# A minibinder at the FKBP-type domain of trigger factor

The starting design is a helical minibinder of 66 residues, modelled against the FKBP-type PPIase domain of trigger factor from Natranaerobius thermophilus.

Target sequence: GDRLVIDFEGYVDGEPIEGGQAENHNIELGSNQFIPGFEEQLVGSKPGEEKEVKVTFPEDYQNEELKGKEATFNVKVKEIKKKNLL

Starting design: MNEGESEEEEAKKAARAATMIMIPRAVASMSDEEIEEKADILAEGYPALAREYAIEMLREIKEKFS

Computed backbone of the complex, before any changes:
Amino acid sequence: GDRLVIDFEGYVDGEPIEGGQAENHNIELGSNQFIPGFEEQLVGSKPGEEKEVKVTFPEDYQNEELKGKEATFNVKVKEIKKKNLL
Amino acid sequence: MNEGESEEEEAKKAARAATMIMIPRAVASMSDEEIEEKADILAEGYPALAREYAIEMLREIKEKFS
């Protein structure tokens, strides 16, 4: 799938998630390896667009403070790198 | 400015942030080779330490959720 370059900041209950910020992060869409809803809400984005992505951390999760919690990620799409189709 | 030493900390933050948004069960299903390939993608544009931290974090998740 396409690769996006994004900045993101995650929040739970209006508080920043410690370690939940990234700048210029590369992600590949379509892998189904991200928290449900995260990559789906980024489909169709354009460079420069800012989005509020709402997800729920799974109950089977490594961080006990986050598991089962709803989070809001403020995502800024910086670039979209199209994958070669042929 | 006093941020010249933050490169290692940025690498750790990048790896932690990258693995935080991944599903643990999906990570548990990865082979060691898939973990290394994922870490390469996650660490693009970051110092080499980011790749090593990402591998360690993904492997730890795999062990926990296997």

All structures and binding outcomes here are computed, and none is measured experimentally.

The end of the binder's first helix sets Met20 and Ile21 into an aromatic patch formed by target Phe8, Phe34, Phe38, Phe57 and Phe73. The following loop pairs its backbone with target Gln33. On one flank, the third helix and the loop after it lie along target Arg3 and the strand around target His25. On the other, the fourth helix meets the target loop from Asp60 to Gln62. Each new design is made from, and compared with, the best so far, called the incumbent.

## The central patch and its margins

Under K13R + I23S + Y46H, the interface is predicted to become stronger. Binder Ser23 keeps the backbone hydrogen bond to target Gln33 and the contact with Phe34, while shedding isoleucine's other packing. Binder His46 bonds to the backbone of target Asn24 as well as Glu23, and binder Ala17 gains contact with target Ala22. Position 13 has no steady partner before or after. The added hydrogen bonding may help, but no replacement can be credited alone. All three are carried forward.

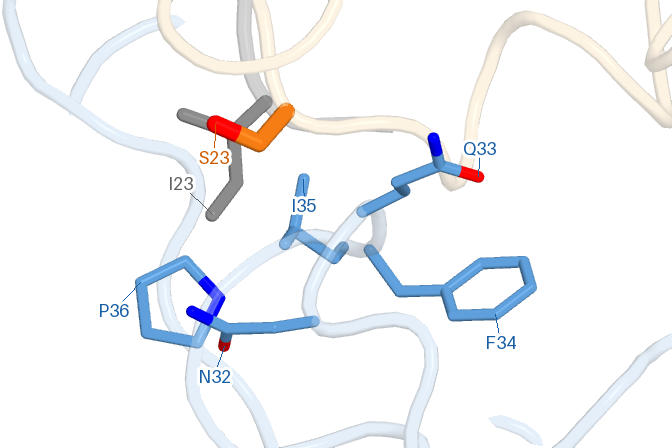
I23S beside target Gln33, Phe34, Ile35 and Pro36, with the old side chain gray, the new one orange and target residues blue. Here and below, any dashes link polar atoms that lie close in one sampled model; the text goes by what most predictions agree on, which may be fewer bonds.

The predicted binding outcome for R16I, relative to the incumbent, is a gain. In the first helix, Arg16 rests against target Gly19, which isoleucine only grazes in this model. The contacts do not explain the improvement. Ile16 is retained.

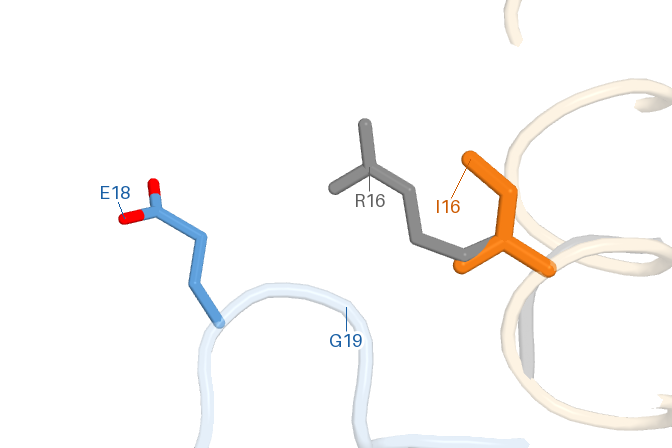
R16I near target Glu18 and Gly19.

I41M + L42M is computed to be favorable for binding. On the third helix, Met41 keeps isoleucine's contacts with target Arg3 and Asn26 and extends to Ile27 and Glu28. Binder Met42 settles against target His25, which leucine only brushed. Flexible, unbranched side chains plausibly follow this strand surface better, and the pair joins the incumbent.

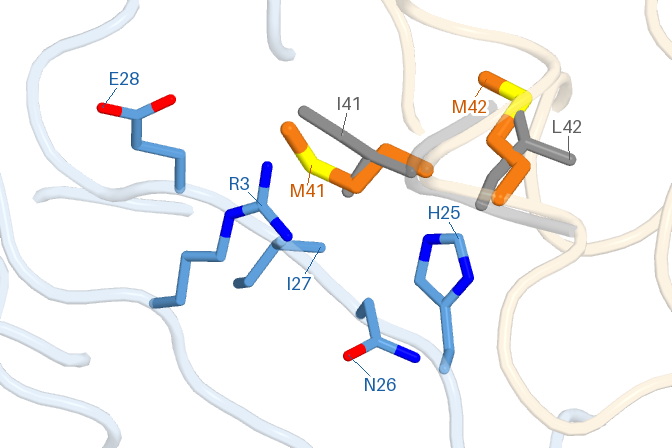
I41M + L42M with target Arg3 and His25 through Glu28.

A17Y + M20G is expected to weaken binding greatly. In the incumbent, binder Ala17 fits against target Phe8 and Ala22, while binder Met20 spans target Ile17, Gly19, Gly20 and Phe57. The variant cannot be placed reliably, so its contacts are unknown. Tyrosine may crowd a small space, while glycine removes a packing side chain and tends to destabilize helices.

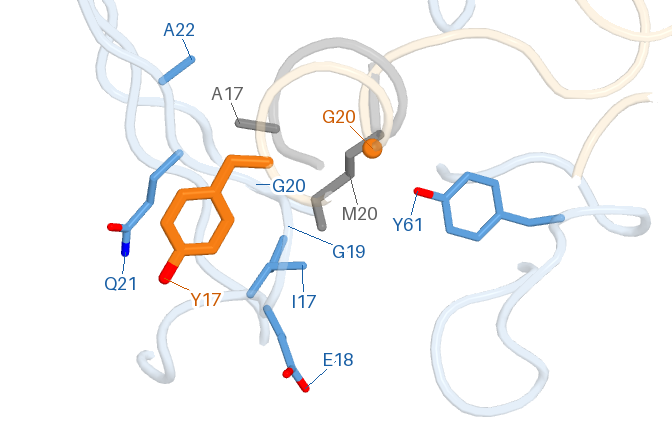
A17Y + M20G with target Ile17 through Ala22 and Tyr61.

Under A18F + M20L, the modelled interface becomes weaker. Binder Phe18 lies against target His25, which alanine scarcely reached. Binder Leu20 keeps the backbone hydrogen bond to target Tyr61 and meets Phe73, but leaves target Gly19 and Gly20. Methionine's reach may matter, although the two effects cannot be separated. The incumbent stands.

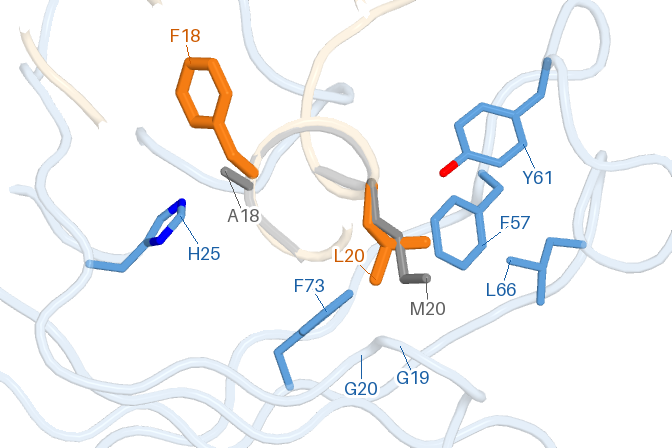
A18F + M20L among target Gly19, Gly20, His25, Phe57 and Phe73.

## The Gln62 loop, the aromatic patch and the strand edge

Against the incumbent, the computed outcome for K38N + K64R is a gain. On the third helix, Asn38 gives up lysine's hydrogen bond to target Gln33. On the fourth, Arg64 turns a marginal contact with target Gln62 into packing and a hydrogen bond to its backbone. Arginine's broad, donor-rich end may suit this loop, though its contribution is not isolated. Both replacements are carried forward.

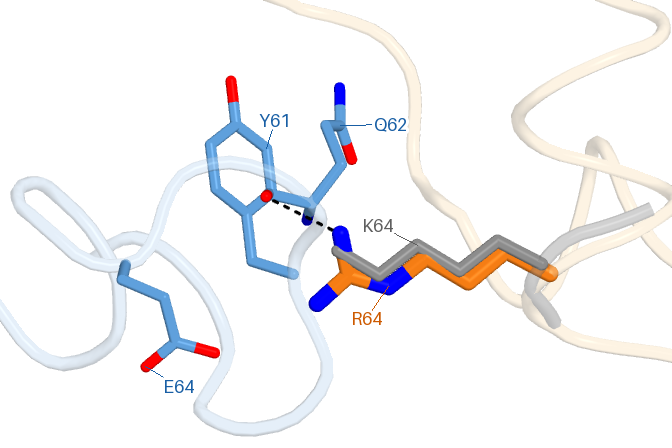
K64R beside target Tyr61, Gln62 and Glu64.

A18Q + I21W + M22I is predicted to be strongly unfavorable for binding. Binder Trp21 retains isoleucine's aromatic partners and adds packing with target Ile35, while binder Gln18 reaches target His25 and binder Thr19 gains a backbone hydrogen bond to target Gln62. However, position 22 loosens from target Gln33, and contacts with target Ala22, Gly19 and Glu28 are lost elsewhere. These scattered losses suggest that the binder shifts, perhaps to accommodate the indole.

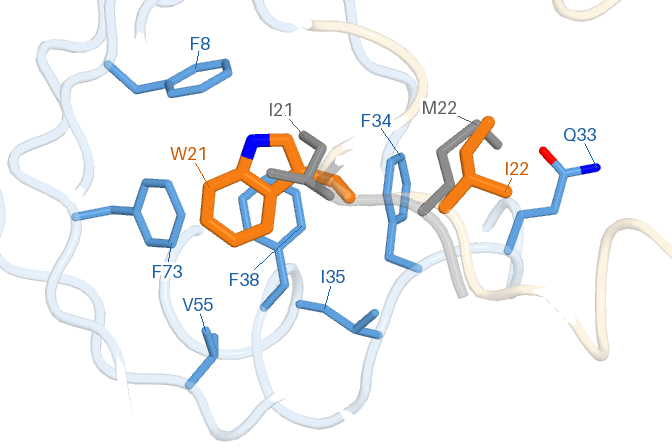
I21W + M22I among target Phe8, Gln33, Phe34, Ile35, Phe38 and Phe73.

I16K + H46Y + E60Y is expected to weaken binding sharply. Restoring binder Tyr46 removes the hydrogen bonds to the backbone of target Glu23 and Asn24, and nearby binder Glu44 loses its backbone bond to target Asn26. Binder Lys16 only skims target Glu18 and Gly19, whereas Ile16 now rests on Gly19 in the incumbent. Position 60 makes no steady contact. A loosened strand edge is a plausible cause.

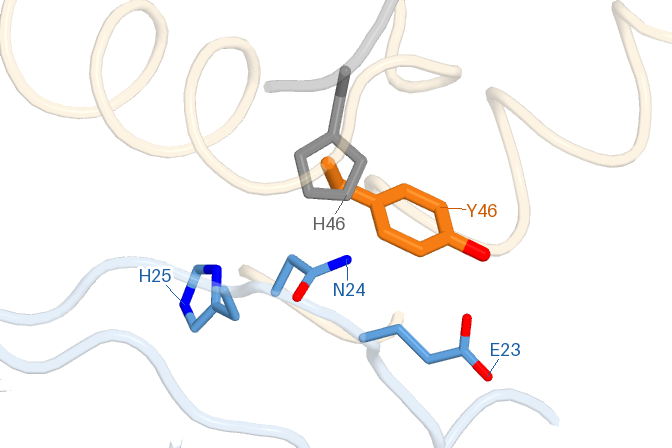
H46Y alongside target Glu23, Asn24 and His25.

Under A18L + I21T + R64K, the interface is predicted to become much weaker. Binder Thr21 preserves the backbone pairing with target Ile35 but loses Phe34, and it brings a hydroxyl into nonpolar surroundings. Binder Lys64 forfeits arginine's hydrogen bond to target Gln62. Either change could be costly, and closer contact between binder Leu18 and target His25 does not compensate.

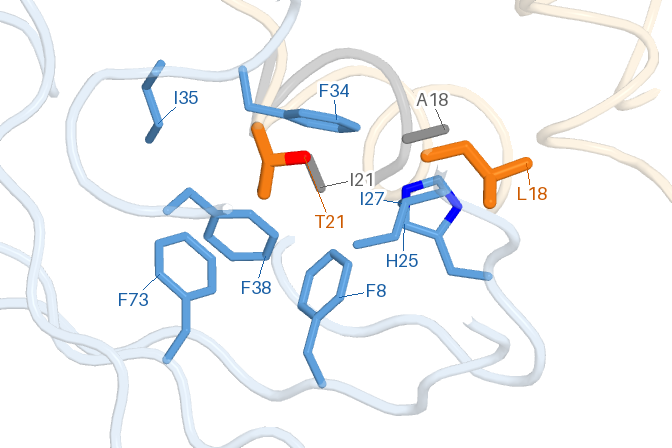
A18L + I21T with target Phe8, His25, Phe34, Phe38 and Phe73.

## The glycine loop and the Gln33 rim

The modelled binding outcome for I16T + M20N + M41Q is a large loss relative to the incumbent. Binder Asn20 exchanges methionine's broad packing for a hydrogen bond to the backbone of target Gly19, which binder Thr16 hardly reaches. Binder Gln41 bonds to the backbone of target Asn26 but leaves Arg3, Ile27 and Glu28. The new polar bonds apparently cannot repay the lost nonpolar contact.

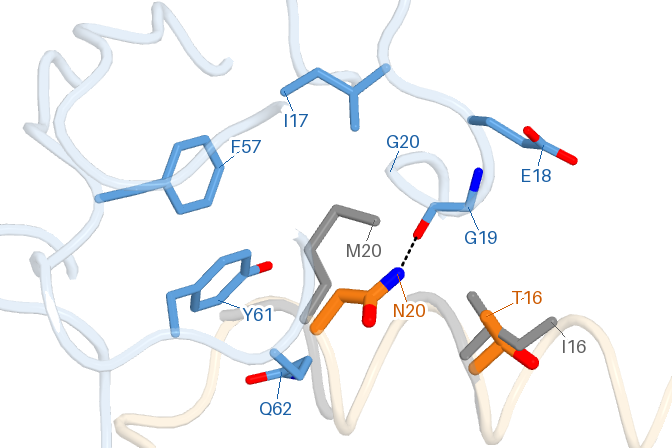
I16T + M20N near target Ile17 through Gly20, Phe57 and Tyr61.

R13S + I16K + A26I is computed to be highly unfavorable for binding. Binder Ser13 loses arginine's faint contact with target Gln21, but binder Lys16 still meets target Gly19, and Ile26 on the second helix meets target Gln33 as alanine did. Such similar contacts leave the size of the loss unexplained.

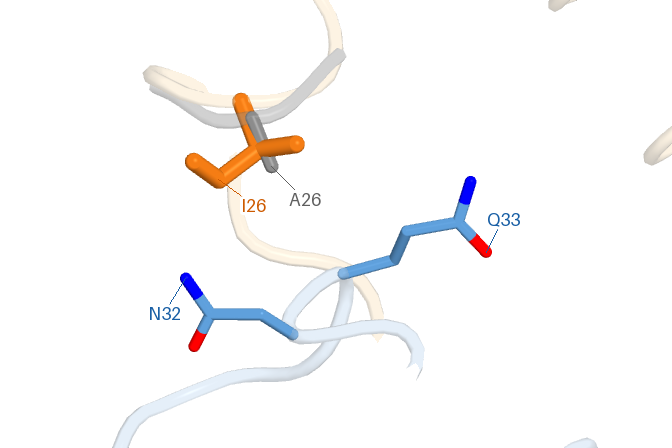
A26I beside target Asn32 and Gln33.

R13N + M22N is expected to weaken binding substantially. In the loop after the first helix, Asn22 trades methionine's packing against target Gln33 for a hydrogen bond to its backbone. Binder Asn13 loses the light touch on target Gln21. Both designs that remove Arg13 fare poorly, possibly because serine and asparagine support helices less well, but neither tests that position alone.

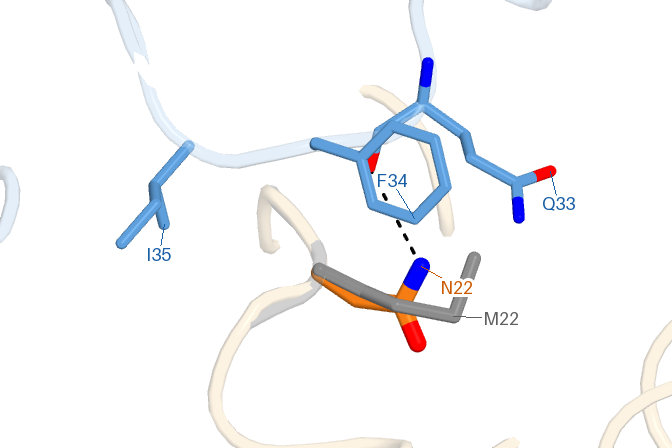
M22N with target Gln33, Phe34 and Ile35.

## The strand face and the fourth helix

Under A18F + M20I + M41E, the predicted interface becomes far weaker. Binder Glu41 forms a salt bridge with target Arg3 but also lies near the like charge of target Glu28, and it loses much of methionine's packing. Binder Ile20 gains target Phe73 while losing Ile17, Gly20 and Leu66, and binder Phe18 again meets target His25. Repulsion and reduced packing may both contribute.

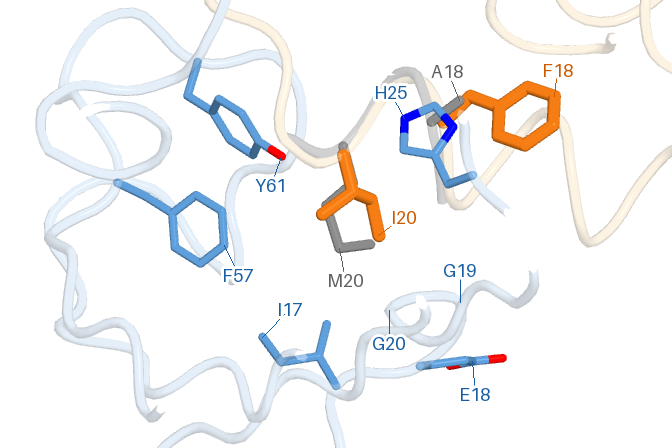
A18F + M20I among target Ile17 through Gly20, His25 and Phe57.

Compared with the incumbent, the expected outcome for R25N + H46R + I61N is a large loss. On the second helix, Asn25 loses arginine's salt bridge to target Asp60. Binder Arg46 holds the backbone of target Glu23 but releases Asn24, and binder Asn61 replaces packing against target Gln62 with a hydrogen bond. Both flanks are disturbed together, so the cause cannot be localized.

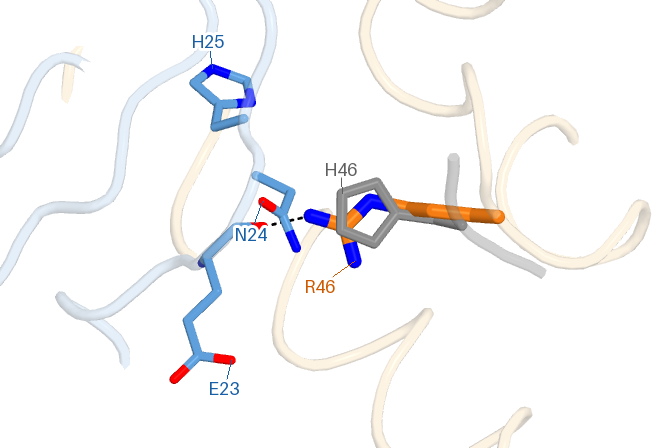
H46R next to target Glu23, Asn24 and His25.

F65Y is predicted to be unfavorable for binding. At the end of the fourth helix, Phe65 lies across target Asp60, Tyr61 and Gln62. Tyrosine adds hydrogen bonds to the backbone of target Asp60 and Gln62 but loses contact with Tyr61. This isolated replacement suggests that the seating of the ring is worth more than the added bonds.

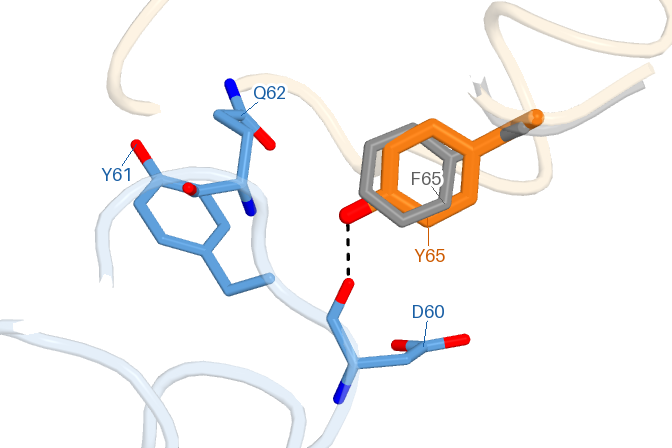
F65Y against target Asp60, Tyr61 and Gln62.

I61E is expected to weaken binding greatly. Binder Glu61 still touches target Gln62, but binder Phe65, a helical turn away, loses target Tyr61 and Gln62. New contacts between binder Pro24 and target Pro58 and Asp60 do not make up for this. Isoleucine probably helps to position the neighboring ring in a way that a charged side chain cannot.

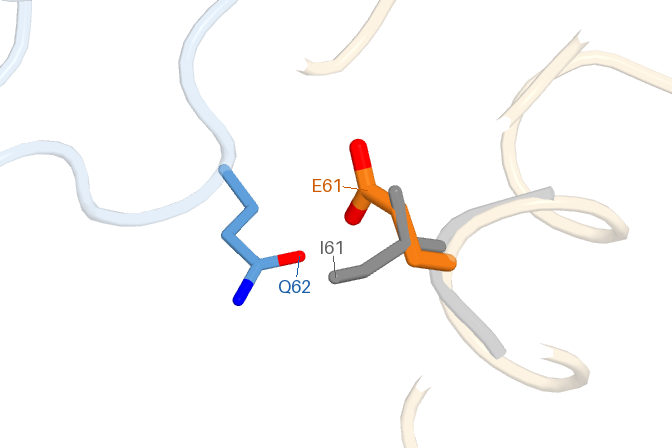
I61E beside target Gln62.

Under A18Y + M41N, the computed interface becomes much weaker. The short binder Asn41 only brushes target Arg3, Asn26 and Glu28, where methionine lay firmly. Binder Tyr18 improves on alanine's contact with target His25, to which binder Ala14 also gains a backbone hydrogen bond. Lost coverage at position 41 would fit the glutamine and glutamate results, although bulk at position 18 may also be costly.

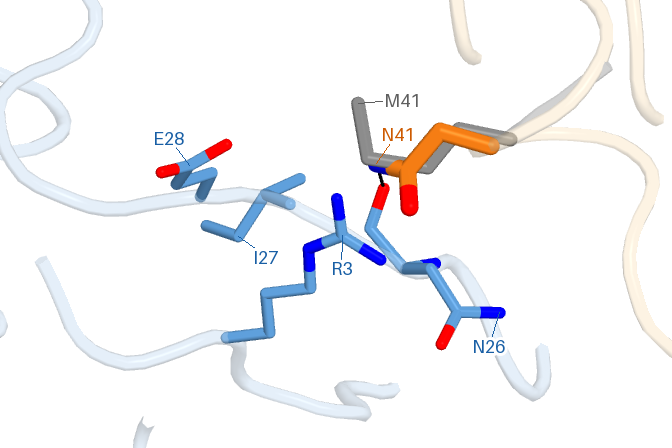
M41N with target Arg3, Asn26, Ile27 and Glu28.

## The interface as a whole

The best design overall is the incumbent established by K38N + K64R. It carries K13R + R16I + I23S + K38N + I41M + L42M + Y46H + K64R, has a confidently modelled interface, and is predicted to bind far better than the starting design.

Final design: MNEGESEEEEAKRAAIAATMIMSPRAVASMSDEEIEENADMMAEGHPALAREYAIEMLREIKERFS

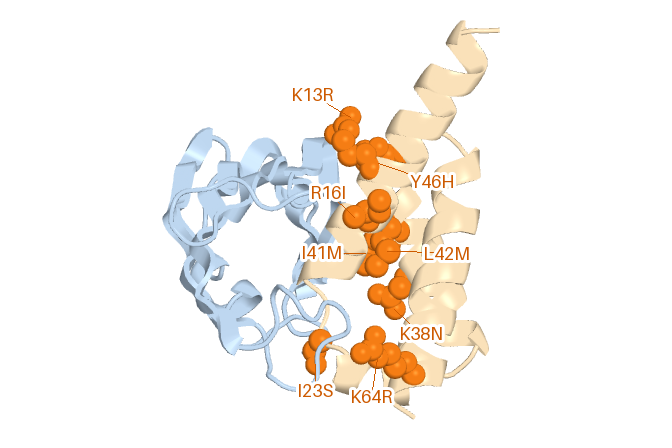
The final complex, with the target pale blue, the binder pale orange and side chains that differ from the start as orange spheres.

At the center, the predictions favor nonpolar side chains of particular shapes: binder Ile21 among the target's phenylalanines, binder Met20 reaching from the glycine loop to target Phe57, and a small Ala17 beside them in the helix. Backbone hydrogen bonds from binder positions 20, 21 and 23 secure this segment.

Along the target's strands, they favor methionines at binder positions 41 and 42, with binder His46 bonding to the strand backbone and binder Glu44 paired with target Arg3 and Lys81. On the opposite flank, they favor binder Ile61 and Phe65 for packing, Arg64 for the backbone of target Gln62, and Arg25 for the charge of target Asp60.

The clearest things to avoid, each tested alone, are glutamate at binder position 61 and tyrosine at 65. Combined replacements also argue, less directly, against polar residues at 20, 21, 22 and 41, branched ones at 20, tryptophan at 21, lysine at 16, and larger side chains at 17 and 18. In these predictions, a new hydrogen bond seldom repays the loss of well-fitted nonpolar packing.